Mutating a nanobody against a helical Fusarium protein

Target sequence: MPYLGMRVRLQQARDAFLSAQKDWNDAKDRLTSLQASLNEKQTLADDISSGRQLKSTPYKAKMLEVEIQGLNRSIAAAERGIIQHRGRMDAAEAIFNQLEGLKILDTMPGM

Starting nanobody: EVQLVESGGGVVQPGGSLRLSCVASRISVSLSLMAWYRQTPGNQRDWLATIFRLGETDYADSVKGRFTVSRDNAKNTVYLQMNSLRPEDTALYYCRDLLNDYWGQGTLVTVSS

Predicted complex (target, then binder):
């Protein structure tokens, strides 16, 4: 363990941050797509319940309810992913900042 | 430009209560993931609570049962109700938008006799 230079350790922390950031952005994109799908399905469900959709059947209305429930679960999962990946970014940033602080101390005169 | 402005911090005795507010601009709190964090000197910011876009909430074990996060969509505001406050709750409290990665400037809570 003695042989990771400070430069390599800083690079590893940076790479961990960027990997987590990509995952965070991907989860945000998924959440946006899921929300758009939910909005579309919810509008159709509202049309059915108000009588504005004349071609609906009880079976089609029930399947739409199932789809909406599935989308809500997927949205919650995507939100938990965003939180998890944000935490990974925060942890990697904390490590990077600690290593930068040690580098500054190592170069101070009279130490 | 997104701004998050916390308020409601102050000095309170142990066992007391305090309600923090976070007013957002240029985003809708109902369309984002809003969270509360706190920070003591020399430490990283600790997550406390999150309110999800559909209204579900989650809490860190250290505050579960004492703190409640909520929001008022009409006022574009997120709240943190803090009850049964303890000296170890003394910290700078931050509101955060987890989707857009914005922080407020913080509001100070001091719990002391």
């Amino acid at each position: 363990m003695p042989y990771l230079g400070m430069r390599v350790r800083l690079q590893q922390a940076r790479d961990a941050f960027l990997s987590a950031q990509k995952d965070w952005n991907d989860a945000k994109d998924r959440l946006t797509s899921l929300q758009a799908s939910l909005n579309e399905k919810q509008t159709l469900a509202d049309d059915i319940s108000s009588g504005r959709q004349l071609k609906s059947t009880p079976y089609k209305a029930k399947m739409l309810e199932v789809e909406i429930q599935g989308l809500n679960r997927s949205i919650a999962a995507a939100e938990r992913g965003i939180i998890q990946h944000r935490g990974r970014m925060d942890a990697a940033e904390a490590i990077f900042n600690q290593l930068e602080g040690l580098k500054i101390l190592d170069t101070m005169p009279g130490m | 430009e997104v701004q998050l402005v916390e308020s409601g911090g102050g000095v309170v005795q142990p066992g007391g209560s305090l309600r923090l507010s976070c007013v957002a601009s240029r985003i809708s709190v109902s369309l984002s993931l809003m969270a509360w964090y706190r920070q003591t000197p020399g430490n990283q910011r600790d997550w406390l609570a999150t309110i999800f876009r559909l209204g579900e909430t989650d809490y860190a074990d250290s505050v579960k049962g004492r703190f409640t996060v909520s929001r008022d969509n009409a006022k574009n505001t997120v709240y943190l109700q803090m009850n049964s406050l303890r000296p170890e709750d003394t910290a700078l409290y931050y509101c955060r938008d987890l989707l857009n990665d914005y922080w407020g400037q913080g509001t100070l809570v001091t719990v002391s006799s």

The target was a protein, or possibly one domain of it, from the Fusarium sambucinum species complex, catalogued as "Chromosome 2, complete genome". The site lay on helices, with target W24, K28, L31 and Q35 along one stretch and N72, I75, A76, E79, R80, I82, I83, R86 and D90 along another.

All structures and binding effects here were computed, and none was measured. Each variant was built from and compared with the best design so far, called the reference. Numbering runs sequentially along each chain, without an antibody scheme.

1. The first mutation was R to E at position 53, in CDR2. The arginine lay against target L31, Q35 and E79, hydrogen bonding to Q35 and making a backbone hydrogen bond with E79. This was predicted to weaken binding, so the starting design remained the reference. No reliable pose emerged, but placing an acid beside target E79 plausibly caused repulsion.

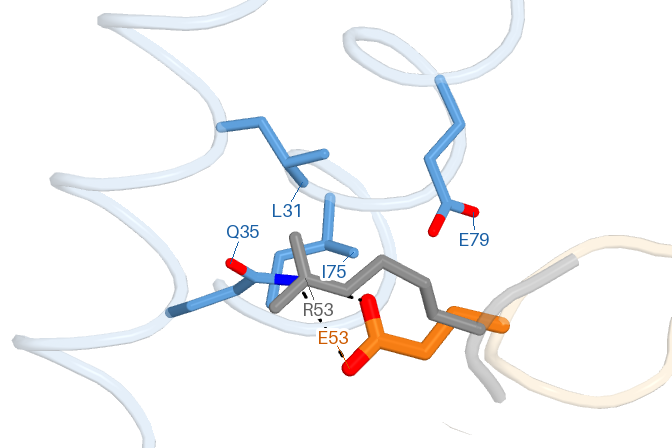
R to E at position 53 near target L31, Q35, I75 and E79, with the old side chain gray, the new one orange and target residues blue. Throughout, dashed lines are the polar contacts of just the one model drawn; the discussion ignores those that don't recur across predictions.

2. F to M at position 52 replaced a CDR2 ring resting on target E79, R80 and I83. Predicted binding strengthened, and this became the reference. Methionine touched the same three residues, while binder L99 lost contact with target L31. A flexible chain may have fitted the helix better than a rigid ring.

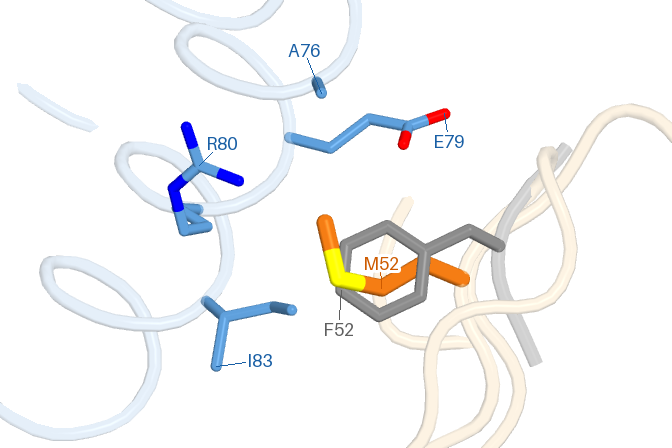
F to M at position 52, with target A76, E79, R80 and I83.

3. In CDR3, L to W at position 98 enlarged a side chain that leaned on target R86. The variant was predicted to weaken binding greatly and was dropped. It had no dependable pose, so crowding by the large indole was only a guess.

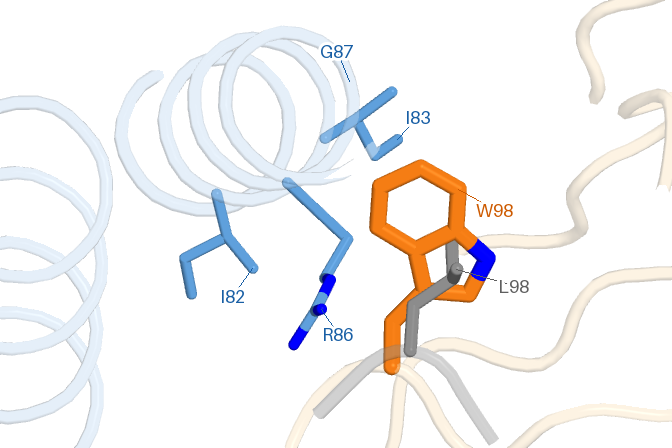
L to W at position 98, with target I82, I83, R86 and G87.

4. M to F at position 52 was paired with D to P at position 101, in CDR3. The methionine touched target E79, R80 and I83, and the aspartate formed a salt bridge with R86. The pair weakened predicted binding and was discarded. Phenylalanine kept those three contacts, but proline only grazed target W24 and R86. Undoing variant 2 probably contributed, leaving proline's share unknown.

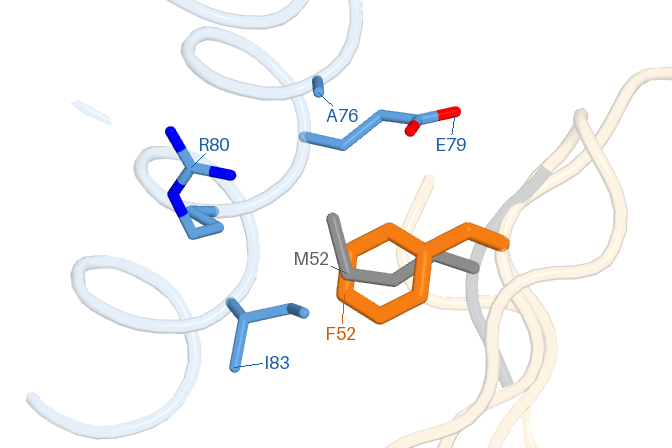
M to F at position 52, with target A76, E79, R80 and I83.

5. L to I at position 98 moved the branch point of the side chain lying on target R86. Predicted binding was essentially unchanged, and the reference stood. Isoleucine still met R86, and binder D101 now packed there too. Similar size and hydrophobicity probably made the swap tolerable.

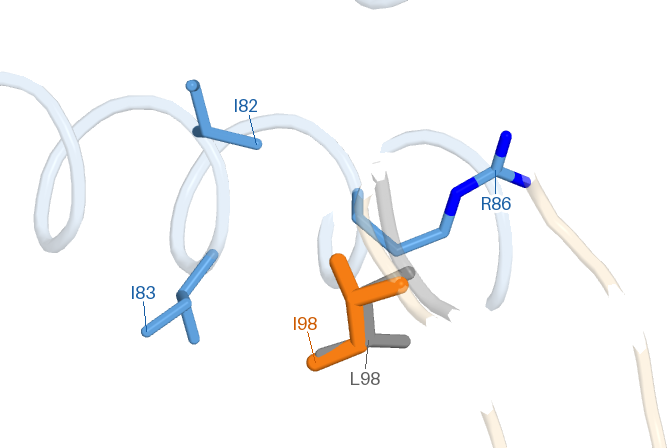
L to I at position 98, with target I82, I83 and R86.

6. L to T at position 98 put a smaller, polar residue in place of that same leucine on target R86. Binding was predicted to weaken, and leucine stayed. Threonine also reached R86, but perhaps offered too little nonpolar surface to the arginine's long stem.

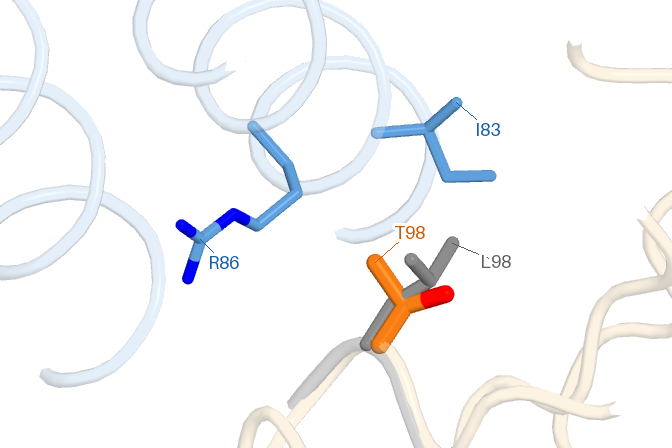
L to T at position 98, with target I83 and R86.

7. L to G at position 99 removed a CDR3 side chain that rested on target K28, at a position that also made a backbone hydrogen bond with it. Weaker binding was predicted, and the mutation was set aside. That bond survived, but the packing went, as did the binder's R53 bond to target Q35 and L98 contact with target R86. Lost packing and a looser loop were likely causes.

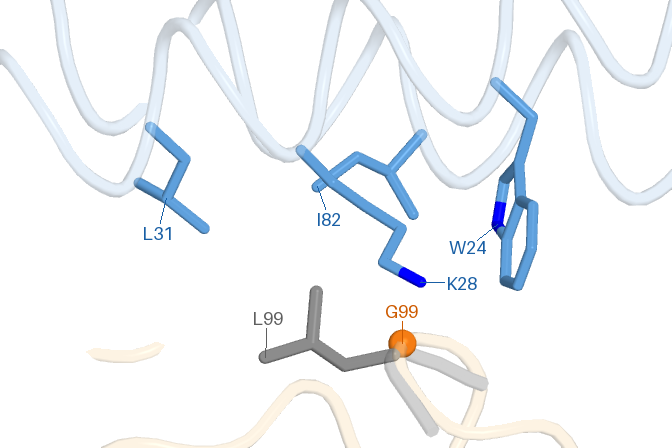
L to G at position 99, with target W24, K28, L31 and I82.

8. R to T at position 96 replaced a CDR3 arginine that formed a salt bridge with target D90 while pressing against the like-charged R86. The prediction showed no real change in binding, so arginine remained. Threonine made no lasting contact, while binder R53 picked up target N72 and I75. Losing an attraction and a repulsion together may have evened out.

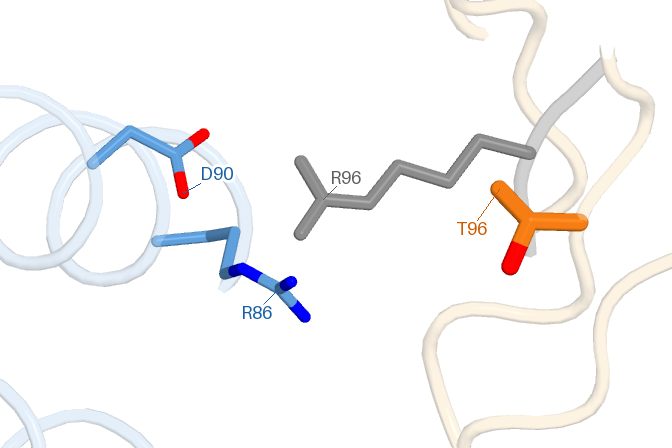
R to T at position 96, with target R86 and D90.

9. This variant combined L to I at position 33, in CDR1, with R to E at position 53. The leucine touched target E79 and I82. The arginine packed against target L31 and E79, hydrogen bonded to Q35, and had both a salt bridge and a backbone bond with E79. Predicted binding weakened, and neither mutation was kept. Isoleucine added target I83. Glutamate retained the hydrogen bonds but faced E79 with a like charge, making it the likelier culprit given variant 1.

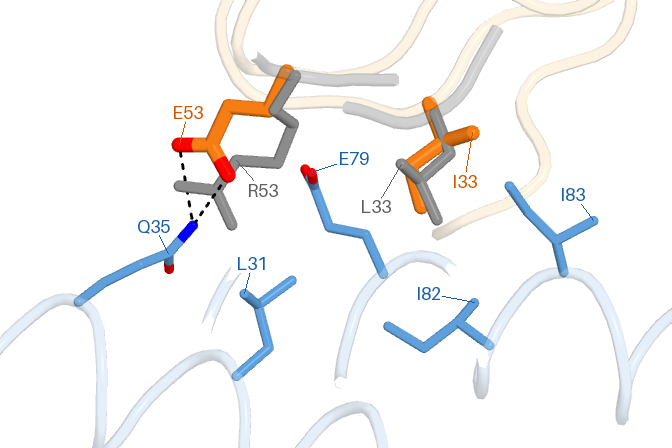
R to E at position 53 and L to I at position 33, with target L31, Q35, E79, I82 and I83.

10. R to S at position 53 came with D to T at position 101. The arginine touched target L31 and Q35, and the two old residues formed salt bridges with target E79 and R86, respectively. Together the mutations were predicted to strengthen binding, giving a new reference. Serine bonded to E79 through both hydroxyl and backbone, and threonine settled on target W24. Binder L31 gained target Q35 and binder L33 gained I83, although contacts from binder T50 to I83 and from binder M52 and E56 to R80 disappeared. The loops may have seated better, but neither mutation could be credited alone.

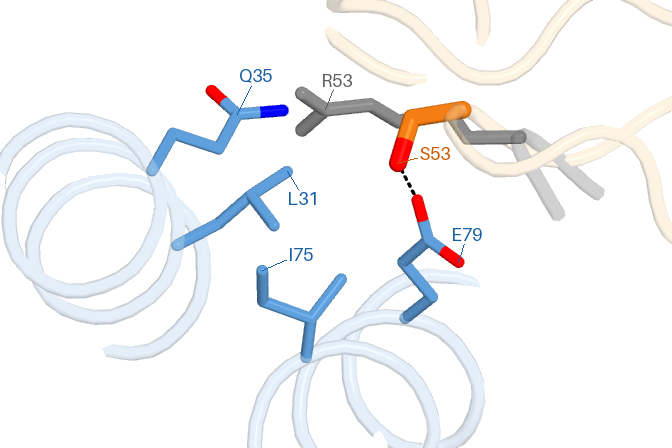
R to S at position 53, with target L31, Q35, I75 and E79.

11. N to T at position 100 altered a CDR3 residue with a backbone hydrogen bond to target R86. Predicted binding held about level, and asparagine was retained. Threonine merely brushed target W24 and R86, suggesting that the bond contributed little.

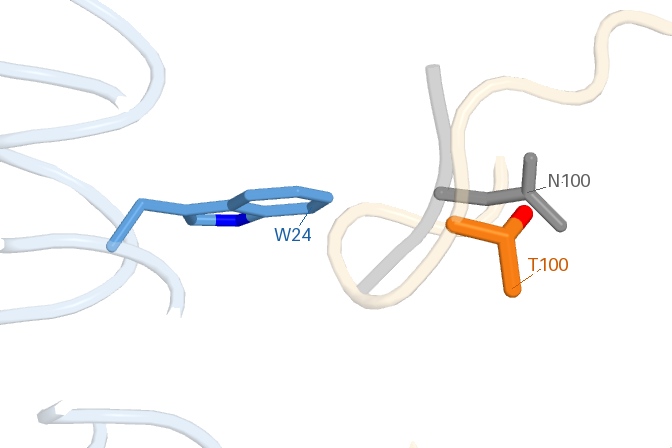
N to T at position 100, with target W24.

12. In CDR1, L to G at position 31 removed a side chain lying on target Q35, with which the residue also made a backbone hydrogen bond. This was predicted to weaken binding and was not adopted. The bond persisted, and binder M52 and E56 regained target R80, so the missing leucine packing or glycine's flexibility probably explained the cost.

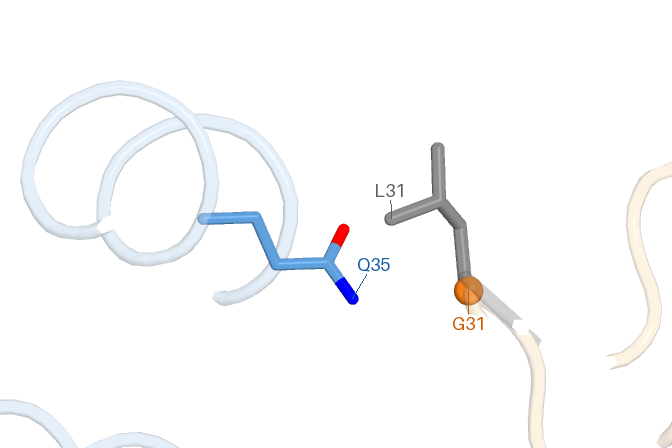
L to G at position 31, with target Q35.

13. S to P at position 53 was combined with L to F at position 98. Serine had two hydrogen bonds with target E79, and leucine a backbone bond with target W24. Predicted binding weakened sharply, and both were rejected. The nanobody took a different pose, with proline on target Q98 and L99 and phenylalanine on target A91, A92 and I95. Proline lacks both a hydroxyl and a backbone NH, which may have undone the E79 attachment, though neither mutation was tested alone.

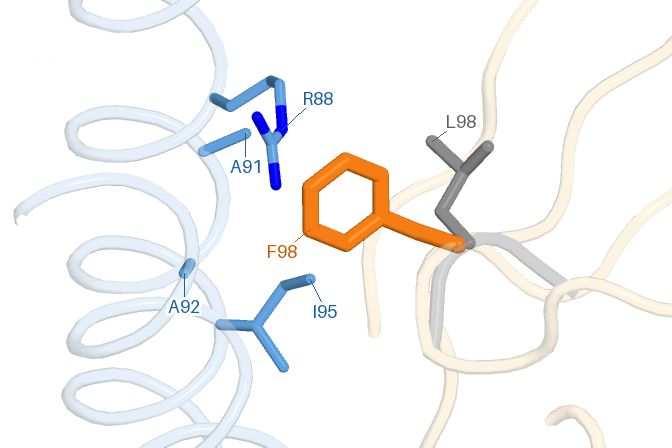
L to F at position 98, with the old binder overlaid on the new pose and target R88, A91, A92 and I95 drawn.

14. L to W at position 99 enlarged a residue nestled against target K28, L31 and I82, with a backbone bond to K28. A large weakening of binding was predicted, so the reference stood. Tryptophan kept all those contacts, but binder L31 lost target Q35 and binder L33 lost I83, while binder T50 and M52 regained I83 and R80. The extra bulk may have nudged CDR1 out of place.

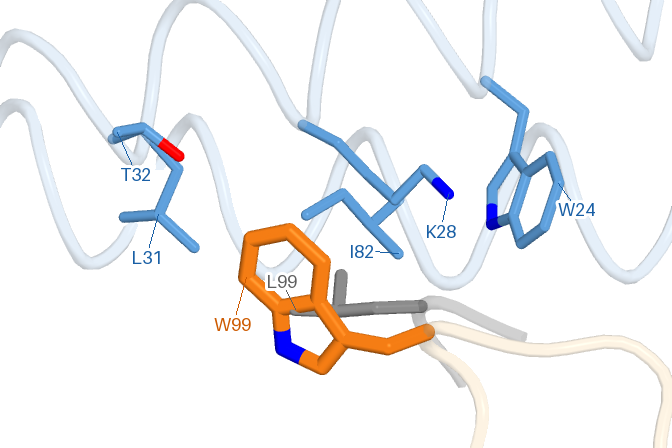
L to W at position 99, with target W24, K28, L31, T32 and I82.

15. S to L at position 53 replaced the serine doubly bonded to target E79. Leucine was predicted to weaken binding severely and was discarded. It kept the backbone bond and packed against target L31, Q35 and E79, but binder L31 lost Q35. It probably crowded CDR1 while giving the carboxylate no polar side chain to pair with.

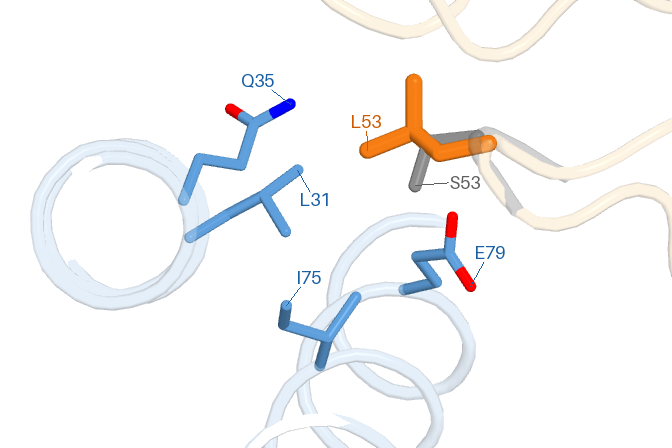
S to L at position 53, with target L31, Q35, I75 and E79.

16. L to I at position 31 accompanied L to R at position 98. The first leucine packed on and bonded to target Q35, and the second had a backbone bond with target W24. Predicted binding became much weaker, and neither was carried forward. No trustworthy pose was found. Repulsion between the new arginine and target R86 was plausible, but the two effects could not be separated.

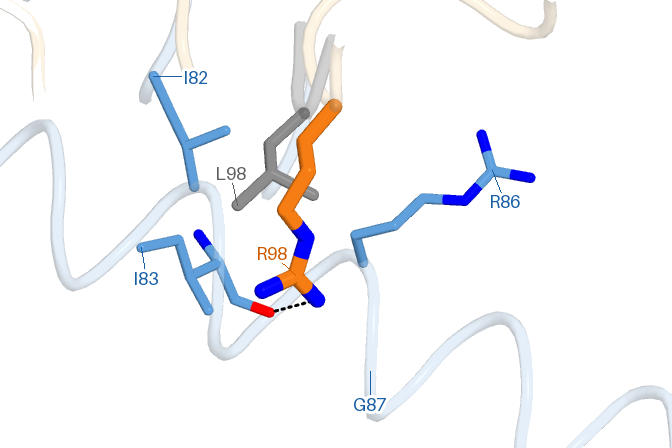
L to R at position 98, with target I82, I83, R86 and G87.

17. S to N at position 53 exchanged the hydroxyl bonded to target E79 for an amide. This was predicted to weaken binding greatly, and serine stayed. Only the backbone bond remained, and binder L31 stopped packing on target Q35. Polarity was apparently insufficient without the geometry to engage E79.

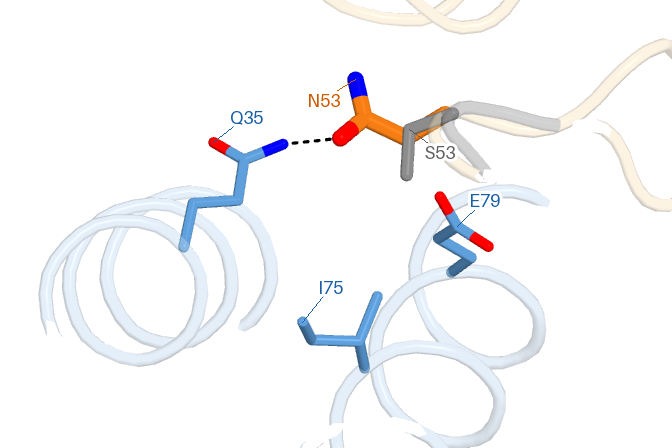
S to N at position 53, with target Q35, I75 and E79.

18. L to V at position 33 shortened a side chain touching target E79, I82 and I83. Binding was predicted to strengthen, and the variant became the reference. Valine gave up I82, while binder M52 reached target A76 and binder E56 recovered its salt bridge with target R80. The smaller residue may have let CDR2 settle closer.

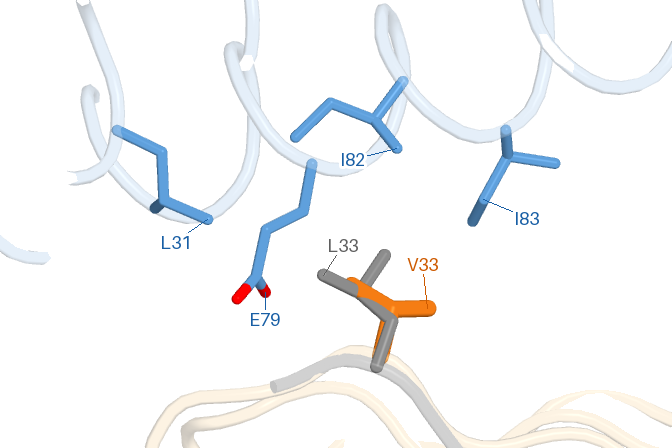
L to V at position 33, with target L31, E79, I82 and I83.

19. M to S at position 52 was paired with L to F at position 98. Methionine covered target A76, E79 and I83, and leucine made a backbone bond with target W24. Predicted binding stayed about the same, as did the reference. Serine hardly reached E79, and binder E56 lost its salt bridge. Phenylalanine kept the W24 bond and packed against target I83 and R86, so gains in CDR3 may have offset losses in CDR2.

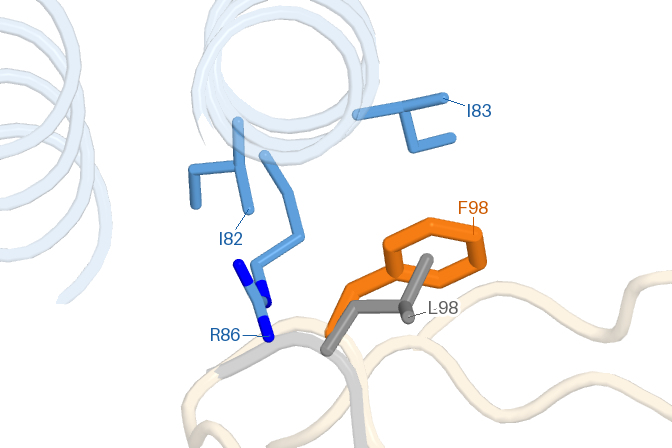
L to F at position 98, with target I82, I83 and R86.

The best design was variant 18, carrying L to V at position 33, F to M at position 52, R to S at position 53 and D to T at position 101. It had a confidently modelled interface and was predicted to bind far more strongly than the start.

Final nanobody: EVQLVESGGGVVQPGGSLRLSCVASRISVSLSVMAWYRQTPGNQRDWLATIMSLGETDYADSVKGRFTVSRDNAKNTVYLQMNSLRPEDTALYYCRDLLNTYWGQGTLVTVSS

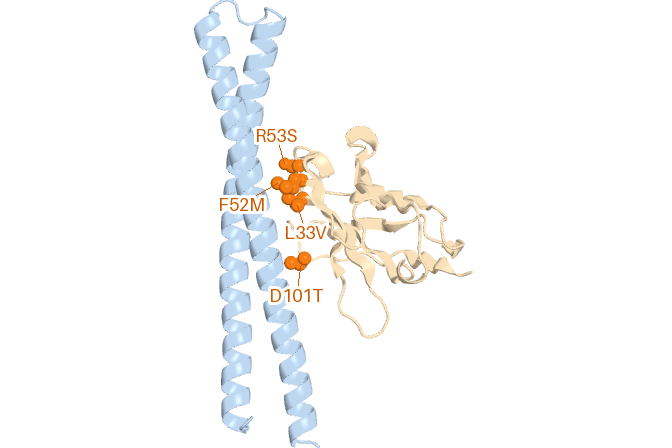
The final complex, with the target pale blue, the binder pale orange and side chains differing from the start shown as orange spheres.

For this target, the predictions favored a close fit around E79 and I83: a compact valine at binder position 33, a flexible methionine at 52, and a serine at 53 that hydrogen bonded to E79. Serine arrived together with threonine at 101, which rested on target W24. Leucines at binder positions 31 and 99 supplied packing against target Q35 and against K28, L31 and I82, respectively. Position 98 suited a moderately sized hydrophobic residue, whereas 96 and 100 accepted threonine with little effect.

The predictions argued against glutamate, leucine or asparagine at 53, glycine at 31 or 99, tryptophan at 98 or 99, and threonine at 98. Proline at 53 and arginine at 98 were also suspect, though each appeared only in a pair. Side chains that fitted without displacing their neighbors generally fared better than those that simply added bulk.